# Substitutions in a minibinder against a Streptomyces response regulatory domain-containing protein

The target was a response regulatory domain-containing protein from an unclassified Streptomyces.

Target sequence: MLERRPVMILLDAPTTEAEGLAGLVRAASLIAPVAVLRHEGRDAVAAFTAGAFDVFDRQIPAAELAWRIHANLRRCPPLPVPLTPAGGTASQRLLFDVITRAQAPVCCHHLRLLLGTPFLPMTLRALKARIQRLLPVFADHGLTLIVDQQWGLATYRTRSAKGPGTGAS

Starting minibinder: MEREFDPDDPDSVVVRPLDPDDDELEVTFSPAAFRRAFGDALALLARAGVYAVVYEDPDGLWLVSPMVDPDGRRFRARMRRLR

Backbone model:
């Protein structure tokens, strides 16, 4: 079973206010680089601040969109090769992949948005239960899950069980 | 009579062209067919209804706007060729 991934995500959330949009951009960025489709002269700053690499007017002609996507794909860093866990549900595989490939600790809020629905983010208890079920999978891949928790917010990252060894700048 | 979509058939895919040059398509997939074509991550994103994705395959670059019906048995994707 081969995990297929998009090369880019375009977010089209016309009714989401700037604060909510930033959360959606950060959540989607866990999967692939994100651009935002802007509606009716809405401010682009929140999208860029949240990490979107571009903002397109929703009415952009298809040929221009294609050209800008190609240009942006050349500028985006290549995604790391995914680790492919054995078995599990689709959400468990995605969760493992997102946490192990992240270059920064992953915020629980963004995971809850990604695994839930637009109306009902996954509860923190449900997320923790899923993370708990992944602990053997992390161990089978030689990884230790690190959870940092402050005042109701948890972040997740992994490291090699053999010790530190980051080359990221 | 419906034009051959069957959500229980893991190979069921129905393509409806939206323009004369077939640069824009509406495609209906069974859940299994969708996951095979696009993977698990996009199947999860389809539930939100606010994402479109860019997929690259050997035949070109596609903008895919996925959607899943509330019962989870019908995945729809608006697909537009970008190149």
């Amino acid at each position: 079973m081969l995990e297929r991934r998009p090369v880019m995500i375009l977010l089209d959330a016309p009714t989401t206010e700037a604060e909510g949009l930033a959360g959606l951009v950060r959540a989607a960025s866990l999967i692939a680089p994100v651009a935002v489709l802007r509606h009716e002269g809405r401010d682009a700053v929140a999208a860029f601040t949240a990490g979107a690499f571009d903002v397109f007017d929703r009415q952009i002609p298809a040929a221009e969109l294609a050209w800008r996507i190609h240009a942006n794909l050349r500028r985006c860093p290549p995604l790391p090769v995914p680790l492919t866990p054995a078995g599990g549900t689709a959400s468990q595989r995605l969760l493992f992949d997102v946490i192990t490939r992240a270059q920064a600790p992953v915020c629980c809020h963004h995971l809850r948005l990604l695994l839930g629905t637009p109306f009902l983010p996954m509860t923190l208890r449900a997320l923790k239960a899923r993370i708990q079920r992944l602990l053997p999978v992390f161990a089978d891949h030689g990884l230790t899950l690190i959870v940092d928790q402050q005042w109701g917010l948890a972040t997740y990252r992994t490291r090699s069980a053999k010790g530190p060894g980051t080359g990221a700048s | 009579m419906e034009r051959e979509f069957d959500p229980d058939d893991p190979d069921s895919v129905v393509v409806r062209p939206l323009d004369p040059d077939d640069d824009e398509l509406e495609v209906t997939f069974s859940p299994a067919a969708f996951r095979r074509a696009f993977g698990d991550a996009l199947a999860l994103l389809a539930r939100a209804g606010v994402y479109a994705v860019v997929y690259e395959d050997p035949d070109g670059l596609w903008l895919v706007s996925p959607m899943v019906d509330p019962d989870g048995r019908r995945f729809r994707a608006r697909m537009r060729r970008l190149r």

All structures and effects on binding described here were computational predictions, not measurements.

## Step 1: A41N and R83K

Substituting A41N and R83K in the binder weakened predicted binding. A41, in the second helix, had nestled against target I31 and L94, which asparagine only grazed, suggesting that a polar amide suited this hydrophobic spot poorly. K83 also kept little of the arginine's contact with target H70. The starting design remained the incumbent, the best so far.

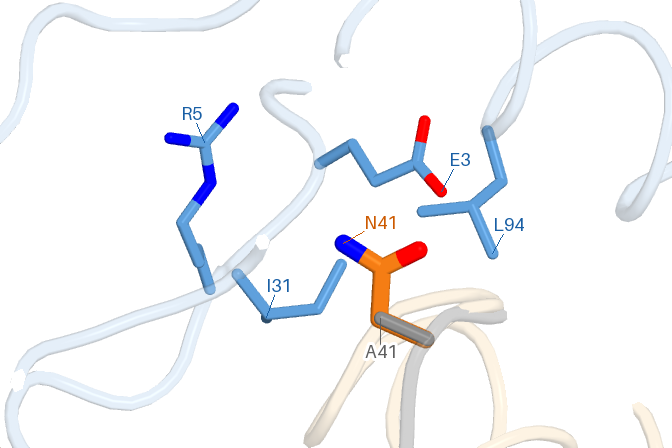
A41N beside target E3, R5, I31 and L94, with the old side chain gray, the new one orange and target residues blue. Throughout, dashed lines are the polar contacts of just the one model drawn; the text follows the consensus of the predictions, so the two can differ.

## Step 2: A41K and V54L

Set against the incumbent, the A41K/V54L variant was a far weaker predicted binder and was dropped. K41 formed a salt bridge with target D97, but lost target I31 and sat near the like charge of R101. On the binder's third strand, L54 kept the backbone hydrogen bonds to target V7 and M8 but lost valine's packing against V7.

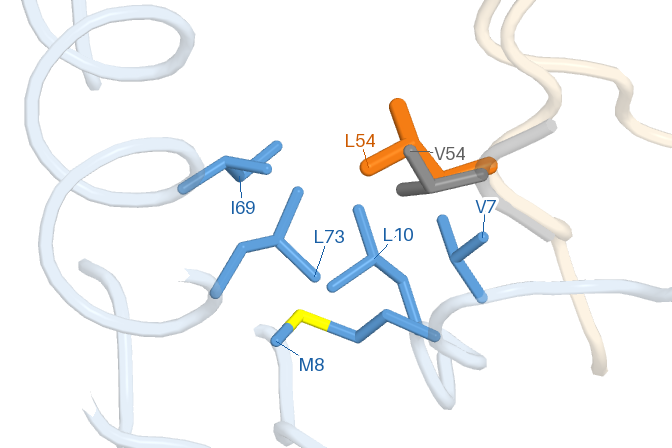
V54L among target V7, M8, L10, I69 and L73.

## Step 3: Y55P and P66L

With Y55P and P66L, affinity was expected to fall sharply, and neither was kept. Binder Y55 had rested against target R5 and P6, while binder P66 had no consistent partner. The variant could not be placed reliably, possibly because proline, with its restricted backbone, distorted the strand that paired with the target.

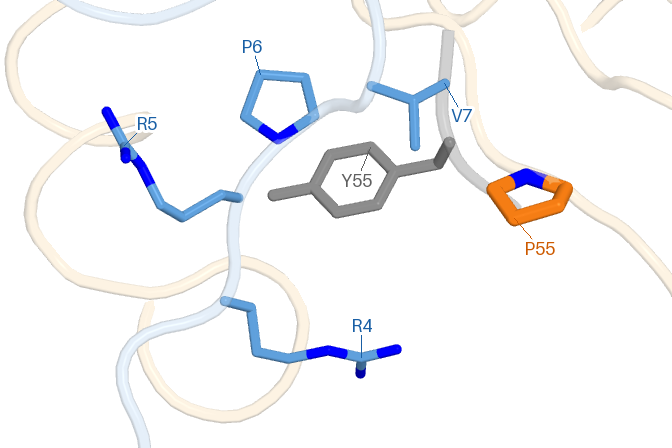
Y55P overlaid on the earlier design's pose, near target R4, R5, P6 and V7.

## Step 4: D40K, A52W and L82R

The affinity prediction for D40K, A52W and L82R was a steep decline from the incumbent, which stayed. The variant's position on the target was uncertain, leaving only the old contacts as clues. D40 had formed a salt bridge with target R93, which lysine might repel, and tryptophan might have crowded the backbone pairing with target L10.

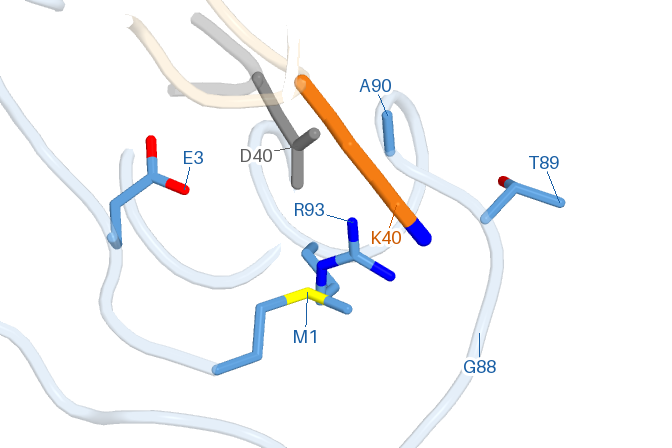
D40K overlaid on the earlier design's pose, near target E3, A90 and R93.

## Step 5: A37P, Y55V and L61S

Modelled binding after A37P, Y55V and L61S was much weaker, and all were discarded. V55 only brushed target R4 and P6, and S61 gave up leucine's contact with target H70. The binder shifted, gaining contacts near the target's N terminus but losing those with L115, G116 and P118. The smaller side chains may have anchored it less well.

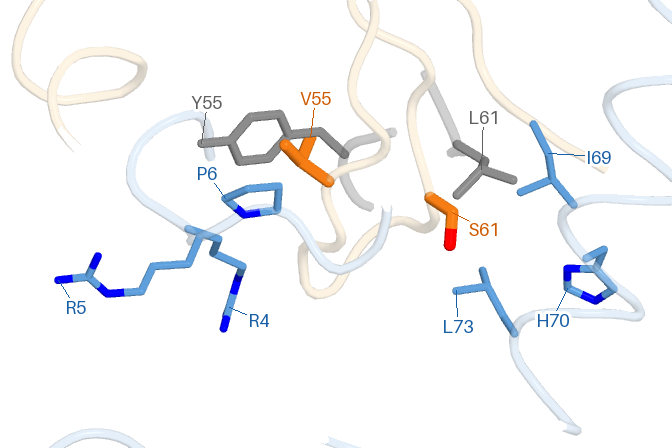
Y55V and L61S with target R4, R5, P6, I69, H70 and L73.

## Step 6: V50D and Y51I

V50D and Y51I greatly weakened computed binding and were rejected. D50 kept the backbone hydrogen bond to target D12 but lost target L11, and its acidic side chain now lay against that aspartate. Y51 had spanned target I9, L11 and A28, whereas isoleucine reached only L11. Charge repulsion and lost hydrophobic contact were both plausible causes.

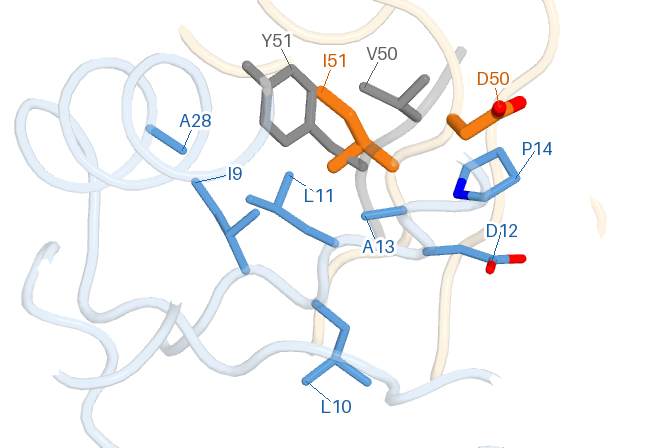
V50D and Y51I near target I9, L11, D12 and A28.

## Step 7: V54D and Y55P

The V54D/Y55P variant was predicted to bind far more weakly than the incumbent, which stood. No dependable complex emerged. V54 had sat among target V7, M8 and I69, where burying a charge would probably be costly, and proline may again have disturbed the strand.

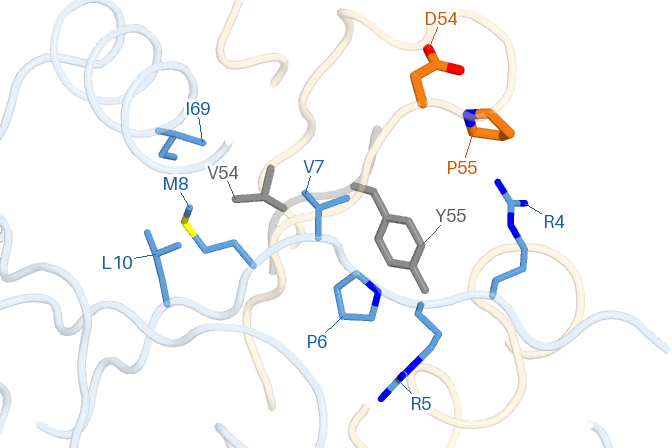
V54D and Y55P overlaid on the earlier design's pose, near target R5, P6, V7, M8 and I69.

## Step 8: D40L, A52N and Y55F

With D40L, A52N and Y55F, affinity was expected to increase, and this variant became the incumbent. L40 gave up the salt bridge to target R93, but added packing against target S91 and L94 and a backbone hydrogen bond to E3. N52 added a hydrogen bond to the backbone of target L10, and F55 lay along target R4 as well as R5 and P6.

Elsewhere, binder L45 met target A28 and binder V50 reached target A13 and L24, although binder L44 loosened from target L94. Broader nonpolar contact may explain the gain, but no substitution could be credited alone.

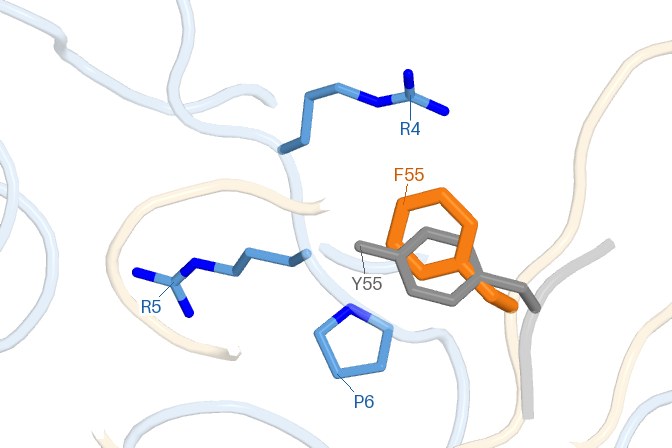
Y55F beside target R4, R5 and P6.

## Step 9: L44W and N52Y

Predicted affinity for L44W with N52Y showed a large decline from the new incumbent, so both were dropped. Each ring found partners: target L113 and P118 for W44, and target L10, D12 and L37 for Y52. However, binder L45 and V50 lost their newly gained contacts, suggesting that the added bulk spoiled the fit nearby.

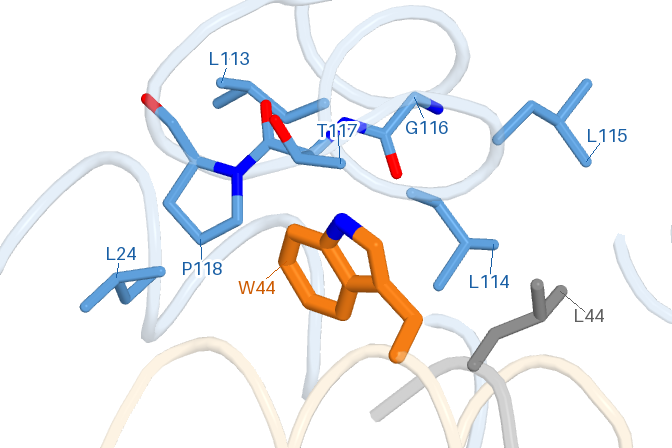
L44W near target L24, L113, L115 and P118.

## Step 10: L42A and Y51I

Computed binding after L42A and Y51I was weaker, and the incumbent held. Binder position 42 made no lasting target contact in either form. Y51 had touched target I9, L11, L24 and A28 and hydrogen-bonded to the L24 backbone. Isoleucine, shorter and without a hydroxyl, retained only L11, which probably contributed to the decline. Binder L40 also lost its hold on target E3, A90 and S91.

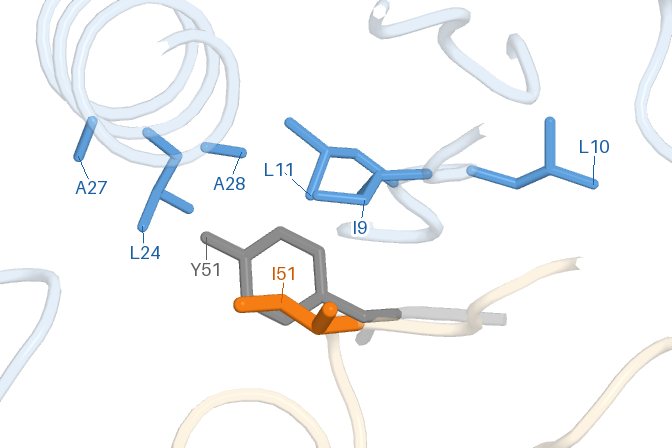
Y51I among target I9, L11, L24 and A28.

## Step 11: A37L, A41N and V50D

A37L, A41N and V50D substantially weakened predicted binding and were not retained. L37 lost alanine's backbone hydrogen bond to target R4, N41 lost target I31, and D50 lost target L11 and L24. As before, polar replacements at binder positions 41 and 50 appeared to be poor partners for these hydrophobic residues.

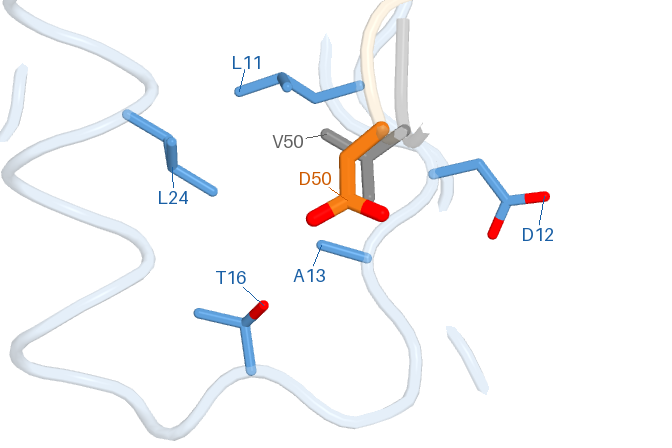
V50D beside target L11, D12, A13, T16 and L24.

## Step 12: V54F and F55I

Against the incumbent, the V54F/F55I variant was a much weaker modelled binder and was set aside. F54 reached target L10 and L65 but stopped packing against V7, as leucine had. I55 kept target R4 while losing R5 and P6. A ring at binder position 54 apparently could not replace one at 55.

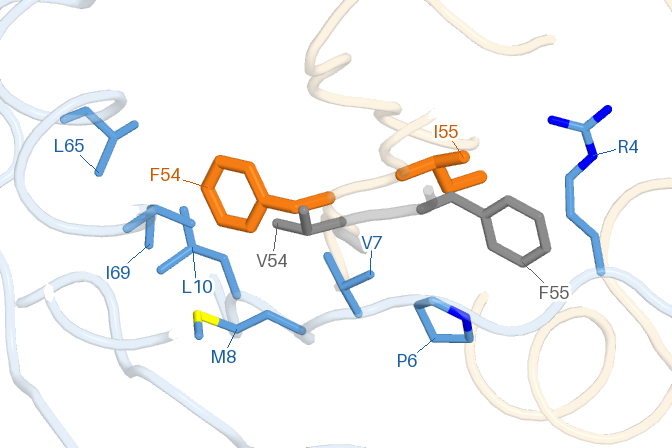
V54F and F55I with target R4, P6, V7, L10 and L65.

## Step 13: V27A and A37K

With V27A and A37K, affinity was predicted to rise, and both entered the incumbent. The contacts did not explain why. Binder position 27 had no regular target partner before or after, K37 made the same backbone hydrogen bond to target R4 as alanine, and binder N52 lost its additional bond to target L10.

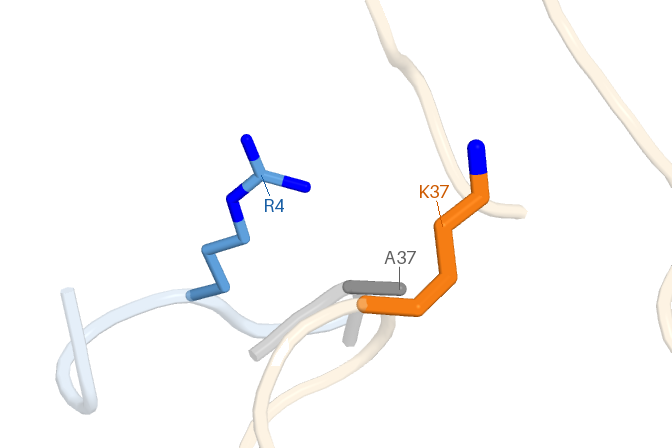
A37K beside target R4.

## Step 14: V50D and L61S

The computed affinity for V50D with L61S fell far below that of the incumbent, which was kept. D50 again exchanged target L11 and L24 for a probably unfavorable approach to the acidic D12. L61 had leaned on target L73, while the small, polar serine found no stable contact.

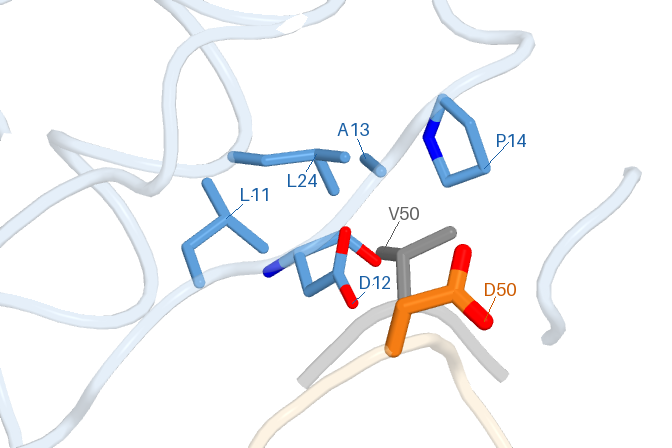
V50D near target L11, D12, A13, P14 and L24.

## Step 15: Y51I and N52F

Predicted binding after Y51I and N52F was far weaker, and the pair was rejected. I51 merely skimmed target L10 and L11, losing tyrosine's broad packing and its hydrogen bond. F52 gained contact with target L10, D12 and L37, but binder L45 lost target A28 and binder V50 lost target L11. The new ring seemingly could not compensate.

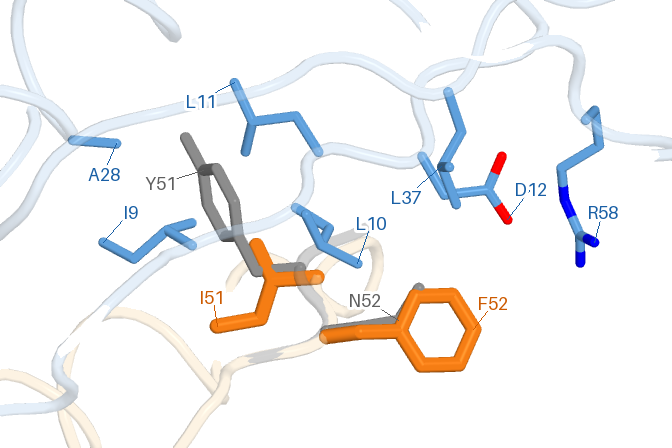
N52F and Y51I with target L10, L11, D12, A28 and L37.

## Step 16: L42A and P58E

L42A and P58E strengthened predicted binding and were carried forward. Neither position touched the target consistently before or after, so the contacts offered no explanation. Because L42A was tolerated here, Y51I looked the likelier cause of the decline in step 10.

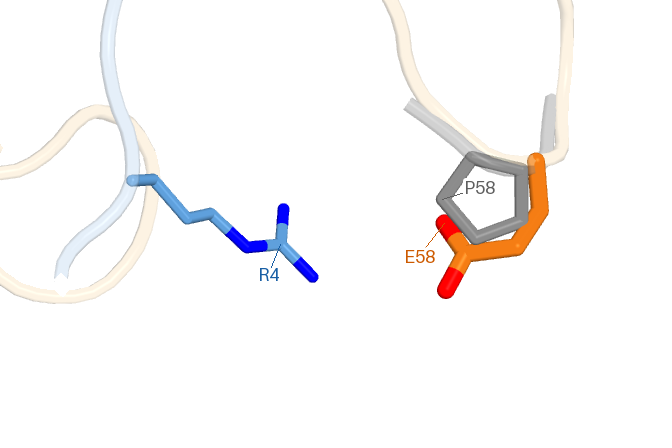
P58E shown with target R4.

## Step 17: L63I and R80E

The L63I/R80E variant was predicted to be roughly equivalent to the incumbent and did not replace it. I63 held target L10 more loosely than leucine had, while binder V54 picked up that contact, perhaps offsetting the loss. Binder position 80 only grazed target A62 with either charge.

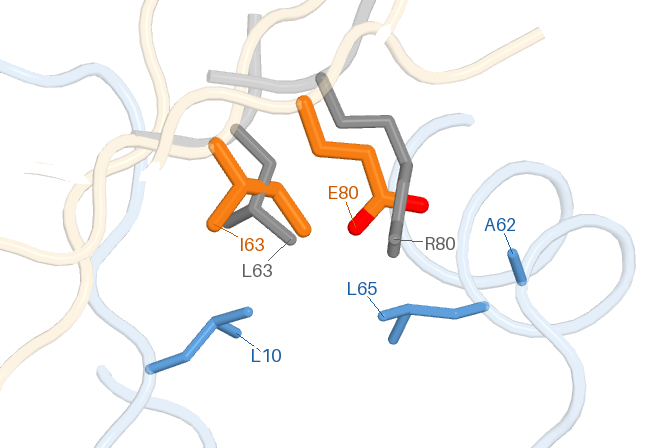
L63I and R80E near target L10, A62 and L65.

## The final design

The best design came from step 16 and carried V27A, A37K, D40L, L42A, A52N, Y55F and P58E. It was predicted to bind far better than the starting design, with a confidently modelled interface.

Final sequence: MEREFDPDDPDSVVVRPLDPDDDELEATFSPAAFRRKFGLAAALLARAGVYNVVFEDEDGLWLVSPMVDPDGRRFRARMRRLR

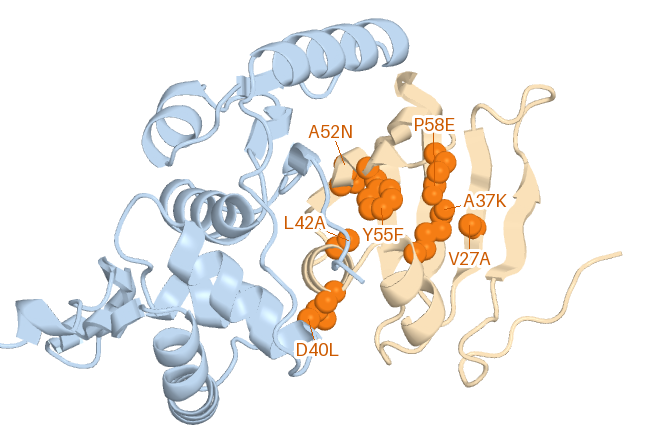
The final complex, with the target pale blue, the binder pale orange and side chains that differ from the start as orange spheres.

## What this target wants from a binder

The predictions favored backbone pairing of binder positions 50, 52 and 54 with target D12, L10, M8 and V7, supported by hydrophobic side chains. Substitutions always came in groups, so individual preferences remained inferences. Along this stretch, the favored residues were valine at 50 against target L11 and L24, tyrosine at 51 reaching target I9, L24 and A28, a compact residue such as asparagine at 52, valine at 54, and an aromatic ring at 55 beside target R4 and R5.

On the binder's second helix, the predictions favored leucine at 40 and alanine at 41, facing target L94 and I31. Leucine at binder position 61 supplied contact with target L73.

The changes to avoid, judging by the weaker predicted binders, were polar or charged residues at 41, aspartate at 50 or 54, loss of the ring at 51 or 55, serine at 61, and large side chains at 44, 52 or 54. Added bulk often made new contacts while existing ones disappeared.